# Mutating a minibinder against Gp20

The target is Gp20: MTAAKNKKNKQFLNIKNFIPYTPEPDDTLFAGAAHLQSEDGQDWYACQQLFSADTLKITYDDNDVITCITRDISGLWPAGQSVAELPDTDENRRADISGGWQFKGGKIVQRVYSPEELRKKAEAEKVRRLAEAESAIAPLARAVKLKIATDEEFKRLEAWELYSVMVNRVDTSAPDWPDIPR

The starting minibinder: MSLEELAEEIKEILKEKFKELGIDAVIKHNMYRKDDSIVVAFKIWYENKYGEFQPLIIEIEVPL

In silico complex, binder last:
């Protein structure tokens, strides 16, 4: 057991799943205020002081997605979330709250999407690209219909129509997007 | 105006209002990603009549 202790007298905290609760009045200095309790029973006001001043603090959700990043623990209110600390390094500071970063195995990593999540993202991208193609096609097709299209407009229309067909055929389970016409 | 800029403006307004009331307060905020929204949480420590700082939380949820 002693071999498992941190060599630098420091263990980086990872306290999970804070939820709202009402403590007994005698068990808090802040009766009447909002309180959070972690899954392992720690009060948020009490456990804040356990975090180091010099670390990076993150909150993360049930999918391990990082939701907040700060150096100042005293500003956090991690309702419905878990809180961890890490070394404040350039590598760890790469993370943001875009939804693209996760906390796994004690580390900040770029999010790996499930096949279903990837398919849903590809479906949204397909809809977006088809709408863009329709916007580009409409005026060009009108110019052709009115018999006033230039040779350049004819070629652009053909390029956008081909692009639209290719996008529509993209397999969202393994997307391979065609280049956007000029 | 970015959401970050709006949050800073709200924080400054809150600071000004507490000062007008003669109440000493420390105000901090953070932004939290929540599915299709951002939650801006303001954590306010104000000094009550006994000289003790007390916590207050104000949250604003903004859809993305």
């Amino acid at each position: 057991m002693t071999a498992a202790k941190n060599k630098k007298n420091k263990q980086f905290l990872n306290i999970k799943n804070f939820i709202p609760y009402t403590p007994e009045p005698d068990d808090t200095l802040f009766a009447g205020a909002a309180h959070l309790q972690s899954e392992d029973g720690q009060d948020w006001y009490a456990c804040q002081q356990l975090f180091s001043a010099d670390t990076l603090k993150i909150t993360y959700d049930d999918n391990d997605v990082i939701t907040c990043i700060t150096r100042d623990i005293s500003g956090l209110w991690p309702a419905g979330q878990s809180v961890a600390e890490l070394p404040d390094t350039d590598e760890n500071r790469r993370a943001d709250i875009s939804g693209g970063w996760q906390f796994k195995g004690g580390k900040i990593v770029q999010r790996v999407y499930s096949p279903e999540e990837l398919r849903k993202k590809a479906e949204a991208e397909k809809v977006r690209r088809l709408a863009e193609a329709e916007s580009a096609i409409a005026p060009l097709a009108r110019a052709v219909k009115l018999k006033i299209a230039t040779d350049e407009e004819f070629k652009r229309l053909e390029a956008w129509e081909l692009y639209s067909v290719m996008v529509n055929r993209v397999d969202t389970s393994a997307p391979d997007w065609p280049d956007i016409p000029r | 105006m970015s959401l970050e800029e709006l949050a800073e403006e709200i924080k400054e307004i809150l600071k000004e209002k507490f000062k007008e009331l003669g109440i000493d307060a420390v105000i901090k905020h953070n932004m939290y990603r929540k599915d299709d929204s951002i939650v801006v949480a303001f954590k306010i420590w104000y000094e009550n009549k006994y000289g003790e700082f007390q916590p207050l939380i104000i949250e604003i949820e903004v859809p993305l």

All structures and binding outcomes here come from computer prediction, not from measurement.

## Tyr32→Phe and Arg33→Val

With Tyr32→Phe and Arg33→Val in the binder, predicted binding suffers badly. The model cannot place this mutant with confidence. Both positions lie on the binder's first strand, where Tyr32 hydrogen-bonds to the backbone of the target's Trp77, and Arg33 to that of its Ser98. Neither replacement has a polar side chain, which may explain the loss.

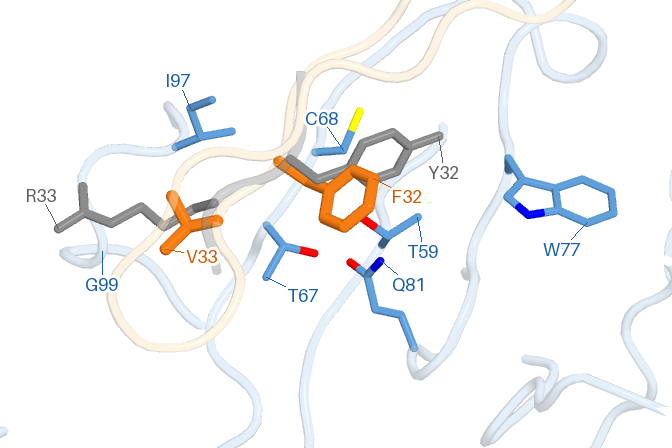
Tyr32→Phe and Arg33→Val overlaid on the earlier pose near Thr67, Trp77 and Ile97, with old side chains gray, new ones orange and target residues blue. Only one of the repeated predictions is pictured each time, with dashes for its possible hydrogen bonds; some don't hold up in repeat predictions, and the text doesn't count them.

## Glu52→Lys and Pro55→Val

Once Glu52→Lys and Pro55→Val are made, binding is expected to increase over the starting design. On the third strand, Lys52 now grazes the target's Asp27 and Leu29. Val55 keeps proline's contacts with the target's Ala33 and Tyr45 but loses Phe30. A favorable charge near Asp27 could help, as could valine's preference for strands. Both mutations carry forward.

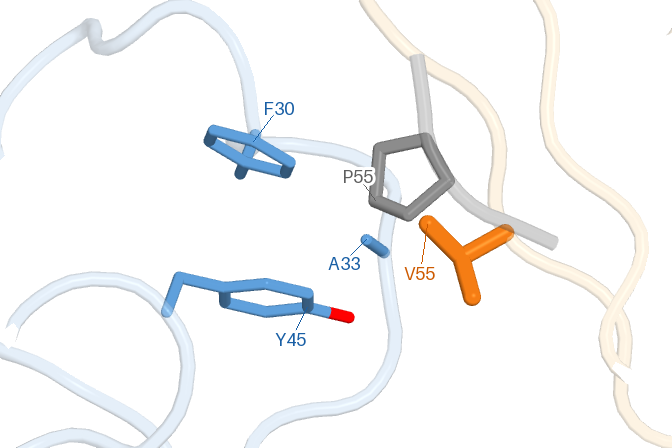
Pro55→Val beside the target's Phe30, Ala33 and Tyr45.

## Lys43→Ser and Lys52→Tyr

Per the model, Lys43→Ser with Lys52→Tyr probably impairs recognition of the target. On the second strand, Lys43 hydrogen-bonds to the backbone of the target's Ser74 and rests on Gly75, whereas serine hardly reaches either. Tyr52 settles against the target's Leu29 but gives up the positive charge. Either mutation could be responsible.

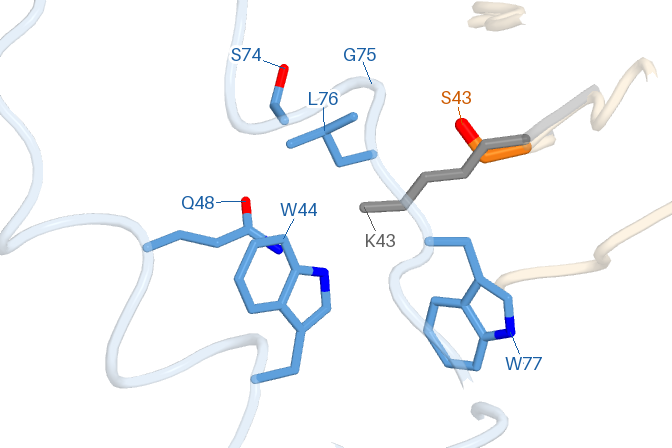
Lys43→Ser near the target's Ser74 and Gly75.

## Lys28→Ser and Gln54→Val

Predicted binding after Lys28→Ser and Gln54→Val is far worse than for the best design so far. Lys28, on the first strand, forms a salt bridge with the target's Asp72 and a hydrogen bond with Ser74; serine makes no lasting contact. Val54 pairs backbones with the target's Ala34 and meets Trp77, but the binder shifts, and its Tyr32 loses the bond to Trp77.

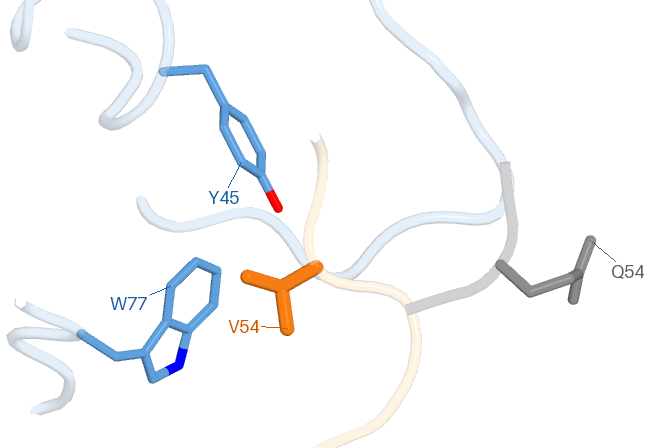
Gln54→Val by the target's Tyr45 and Trp77, with the old binder overlaid on the new pose.

## Lys28→Arg and Ile38→Val

With Lys28→Arg and Ile38→Val, modelled binding drops sharply. Arginine preserves the salt bridge to the target's Asp72 and the bond to Ser74, while shortening residue 38 removes only a glancing touch on the target's Ile97. These modest contact changes do not explain so large a fall.

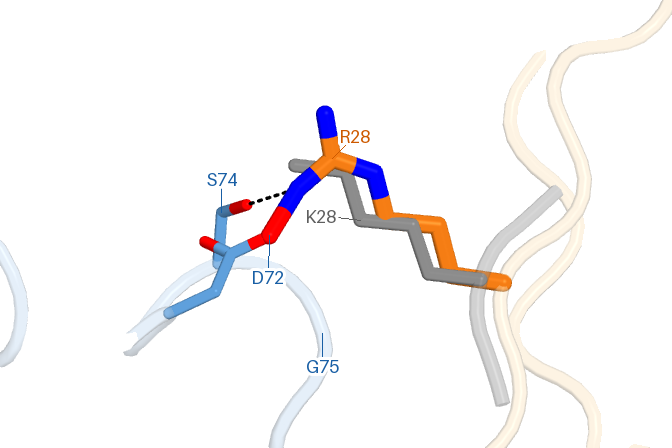
Lys28→Arg with the target's Asp72, Ser74 and Gly75.

## Lys28→Glu and Val55→Tyr

Lys28→Glu together with Val55→Tyr is expected to reduce binding greatly. No reliable pose emerges. Glutamate would put a negative charge beside the target's Asp72, and tyrosine may be too bulky for valine's spot against the target's Ala33 and Tyr45.

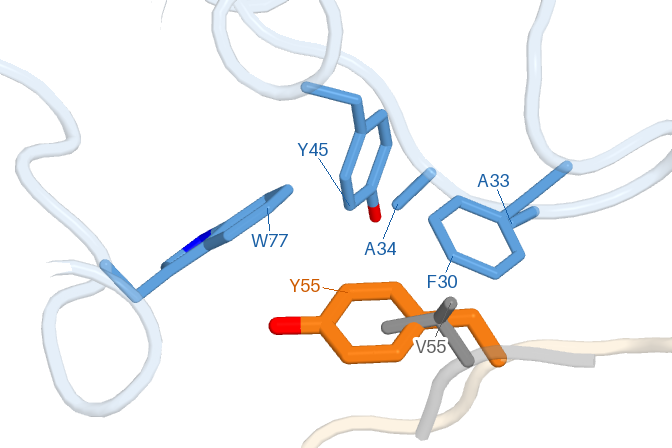
Val55→Tyr among the target's Phe30, Ala33 and Tyr45.

## Arg33→Ala and Ile57→Val

The model suggests that Arg33→Ala with Ile57→Val severely impairs recognition. The binder's placement becomes uncertain. Arg33 lies along the target's Thr67, Ile97 and Ser98, and Ile57, on the third strand, leans on the target's Trp77. Trimming both plausibly removes too much contact surface.

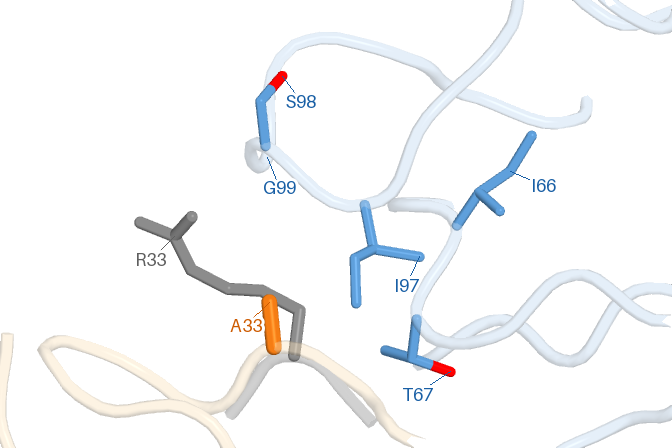
Arg33→Ala overlaid on the earlier pose, near the target's Thr67, Ile97 and Ser98.

## Lys28→Met and Val55→Ile

After Lys28→Met and Val55→Ile, computed binding is much worse than for the best design so far. Again there is no dependable pose. Methionine has roughly lysine's reach but no charge to pair with the target's Asp72. Isoleucine adds just one carbon at position 55, though its effect cannot be separated.

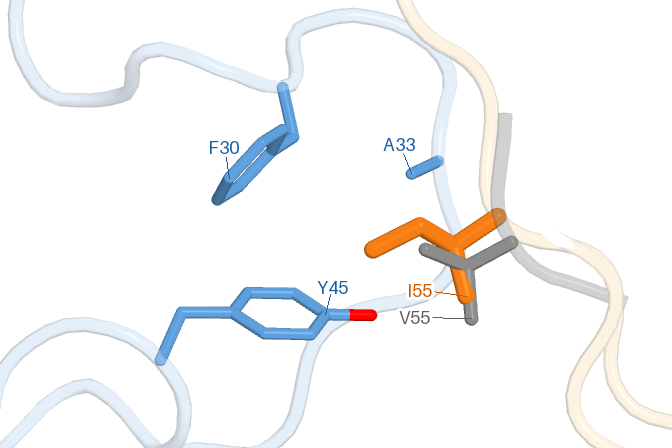
Val55→Ile next to the target's Phe30, Ala33 and Tyr45.

## Met31→Leu and Lys43→Val

With Met31→Leu and Lys43→Val, predicted binding improves. Leu31 brushes the target's Thr67, Cys68 and Ile97, just as methionine does. Val43 gives up the bond to the target's Ser74 but, unlike the earlier serine, stays seated on Gly75. The binder's Trp45 regains the target's Phe30 and Tyr45, and Val55 also reaches Phe30. A compact, strand-friendly side chain at 43 may help this surface settle. Both mutations join the best design so far.

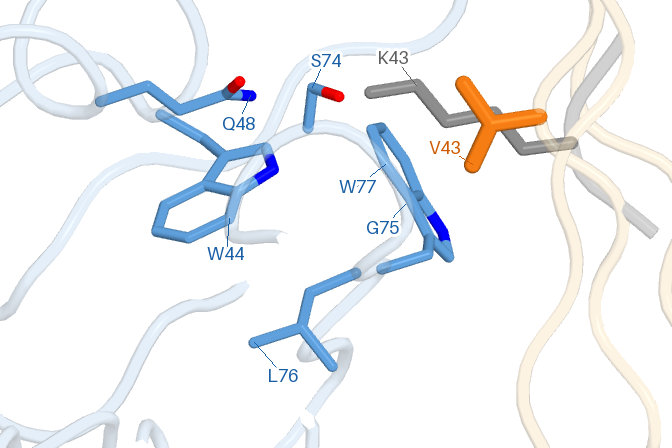
Lys43→Val near the target's Ser74, Gly75 and Leu76.

## Leu31→Val and Glu59→Lys

Once Leu31→Val and Glu59→Lys are introduced, binding is expected to decrease. Val31 sits more firmly on the target's Ile97 but leaves Thr67 and Cys68. Lys59, on the third strand, only skims the target's Trp77 and Ala79. These peripheral contacts offer no clear explanation.

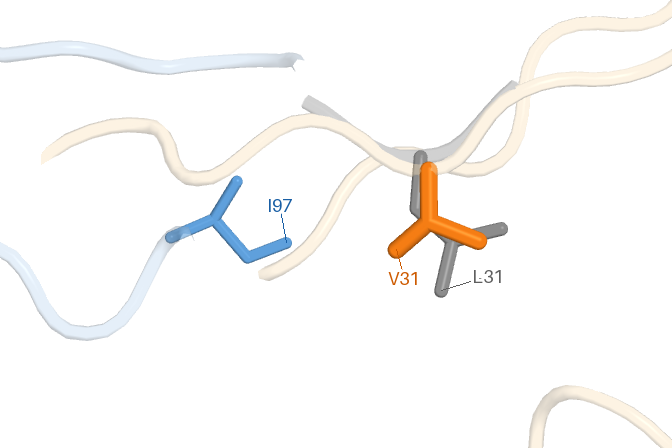
Leu31→Val beside the target's Ile97.

## Lys28→Thr and Arg33→Leu

Per the model, Lys28→Thr with Arg33→Leu probably weakens recognition. Thr28 still touches the target's Gly75 but loses Asp72 and Ser74. Leu33 keeps the backbone pairing with the target's Thr67 and lies against Ile97, yet drops the bond to Ser98. Nonpolar contact seems a poor substitute for these polar links.

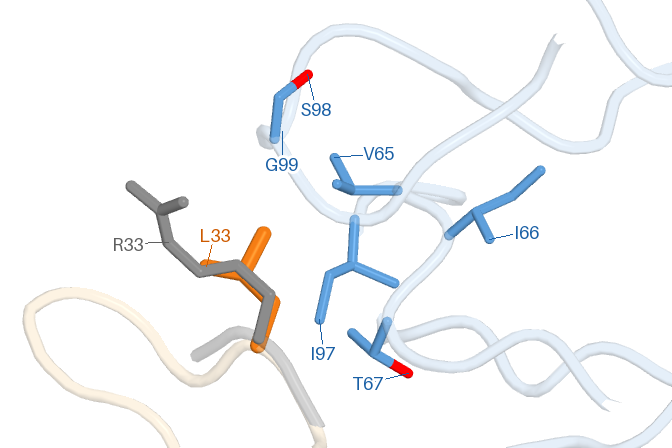
Arg33→Leu by the target's Thr67, Ile97 and Ser98.

## Lys28→Gly and Asn30→Tyr

Predicted binding after Lys28→Gly and Asn30→Tyr falls far below that of the best design so far. The model finds no convincing arrangement. Glycine removes the salt bridge to the target's Asp72. Asn30 nestles against the target's Cys68 and Leu76 and hydrogen-bonds to the Gly75 backbone, a space that tyrosine may overfill.

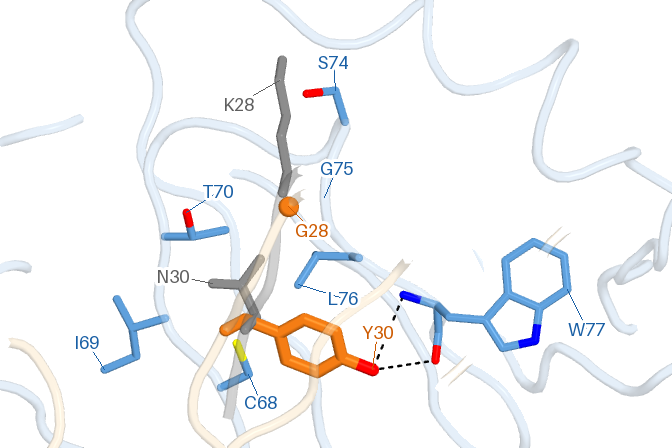
Asn30→Tyr and Lys28→Gly around the target's Cys68, Ser74, Gly75 and Leu76.

## Val43→Phe and Gln54→Val

With Val43→Phe and Gln54→Val, modelled binding suffers heavily. Phe43 contacts the target's Trp77 instead of Gly75. Residue 54 trades a bond to the backbone of the target's Ala31 for pairing with Ala34, and the binder's Lys28 no longer rests on Asp72 or Gly75. Both Val54 mutants shift, suggesting that valine here encourages a less favorable alignment.

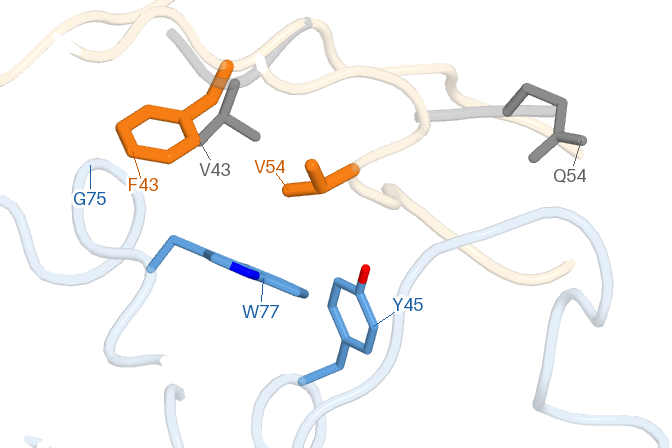
Gln54→Val and Val43→Phe near the target's Tyr45, Gly75 and Trp77, with the old binder overlaid on the new pose.

## Tyr32→Ile and Trp45→Met

Tyr32→Ile together with Trp45→Met is expected to lower binding. Ile32 contacts the target's Thr67 and Cys68 but loses Leu76 and Trp77, hydrogen bond included. On the second strand, Met45 leaves the target's Phe30 and Tyr45 and merely grazes Ser74. Smaller side chains apparently cannot cover what the two aromatics do.

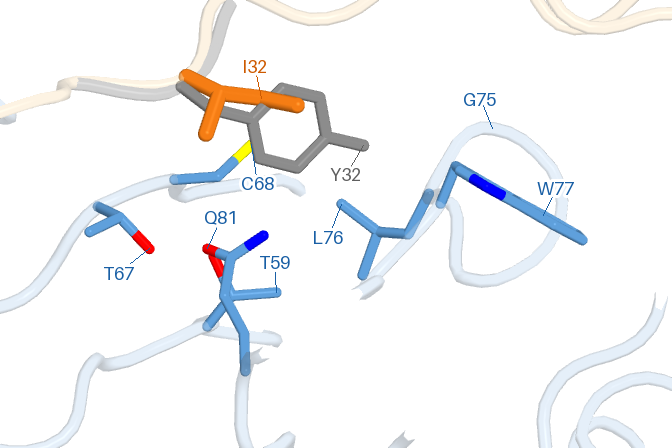
Tyr32→Ile among the target's Thr67, Cys68, Leu76 and Trp77.

## Phe18→Ala and Tyr32→Glu

The model indicates that Phe18→Ala with Tyr32→Glu probably impairs recognition. Residue 18, in the binder's helix, has no steady target contact either way, though alanine could loosen the fold. Glu32 touches the target's Thr67 and abandons Cys68, Leu76 and Trp77, a largely nonpolar patch that likely suits a charge poorly.

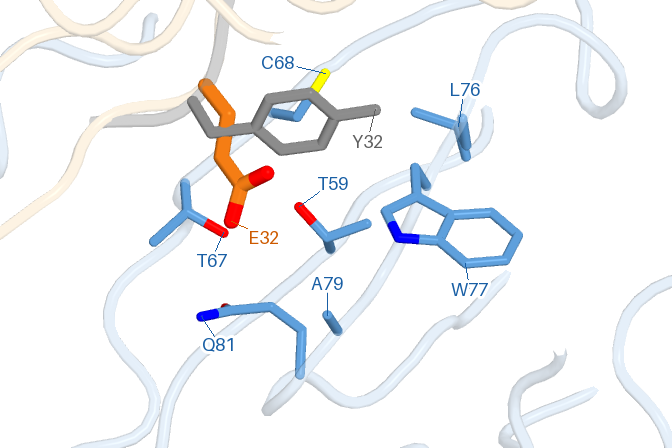
Tyr32→Glu near the target's Thr67, Cys68, Leu76 and Trp77.

## Asn30→Gln and Arg33→Glu

After Asn30→Gln and Arg33→Glu, computed binding is far worse than for the best design so far. The docking position is left in doubt. Glutamine's extra length may misplace the amide that bonds to the target's Gly75, and glutamate cannot donate a hydrogen bond to the target's Ser98 as arginine can.

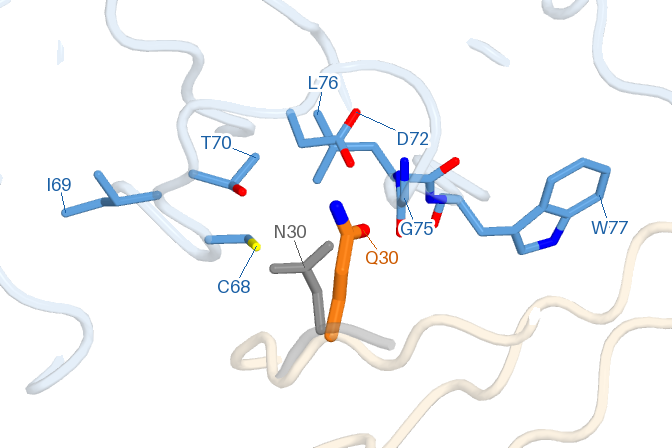
Asn30→Gln overlaid on the earlier pose, near the target's Cys68, Gly75 and Leu76.

## Leu31→Glu and Trp45→Tyr

With Leu31→Glu and Trp45→Tyr, predicted binding is essentially unaffected. Glu31 makes the same light contacts as leucine. The binder's new tyrosine leaves the target's Phe30 and Tyr45 but hydrogen-bonds to the backbone of Ser74, perhaps an even trade. The best design so far keeps Leu31 and Trp45.

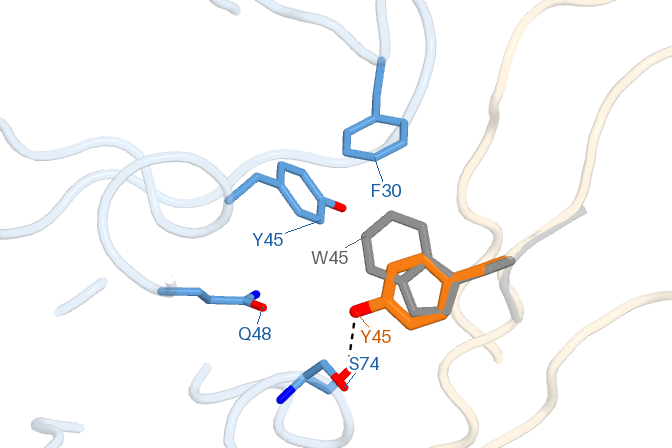
Trp45→Tyr with the target's Phe30, Tyr45 and Ser74.

## Tyr32→Trp and Glu59→Val

Once Tyr32→Trp and Glu59→Val are made, binding is expected to decline. Trp32 retains the target's Cys68, Leu76 and Trp77 and adds Thr59 and Gln81, but loses the hydrogen bond to Trp77. Val59 gives up a faint touch on that same target residue. Broader contact may not make up for tyrosine's hydroxyl.

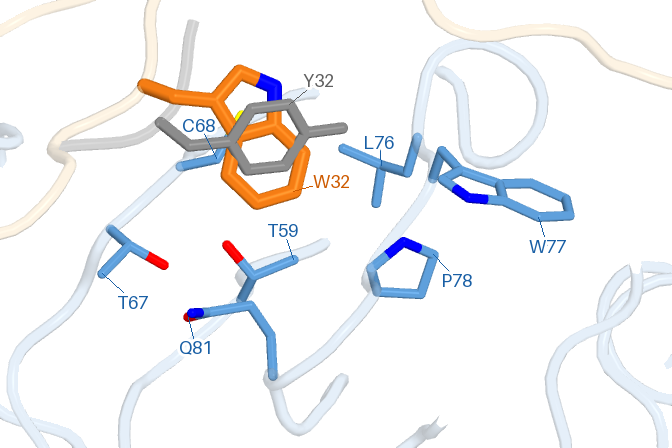
Tyr32→Trp among the target's Thr59, Cys68, Leu76, Trp77 and Gln81.

## What Gp20 wants from a binder

The best design overall carries Met31→Leu, Lys43→Val, Glu52→Lys and Pro55→Val: MSLEELAEEIKEILKEKFKELGIDAVIKHNLYRKDDSIVVAFVIWYENKYGKFQVLIIEIEVPL

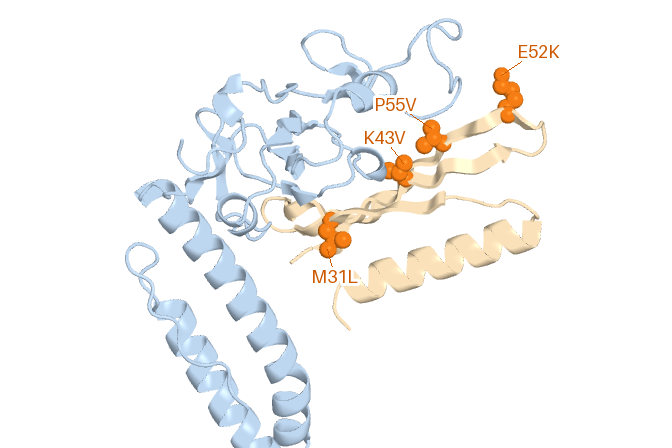
The final complex, with the target pale blue, the binder pale orange and side chains that differ from the start as orange spheres.

This design is predicted to bind far better than the starting one, with a confidently modelled interface. Because mutations come in pairs, preferences at single positions are inferences.

The predictions favor preserving the binder's first-strand anchors. Position 28 suits lysine, paired with the target's Asp72 and Ser74. Position 30 suits a small amide against the target's Cys68, Gly75 and Leu76. Tyr32 supplies both a ring and a hydrogen bond at the target's Trp77, while Arg33 pairs backbones with the target's Thr67 and reaches Ser98. Every mutant altering one of these fares worse.

On the other strands, the predictions favor compact hydrophobic side chains: Val43 on the target's Gly75, Val55 on its Phe30 and Tyr45, and Ile57 on its Trp77. Binder position 45 appears to suit an aromatic, tryptophan or tyrosine, and position 54 a glutamine that bonds to the target's Ala31. Lys52 may help at the edge, and position 31 tolerates some variety.

The predictions argue against acidic residues at binder positions 28, 32 and 33, extra bulk at 30, 43 and 55, and valine at 54, even where a mutation brings new contacts.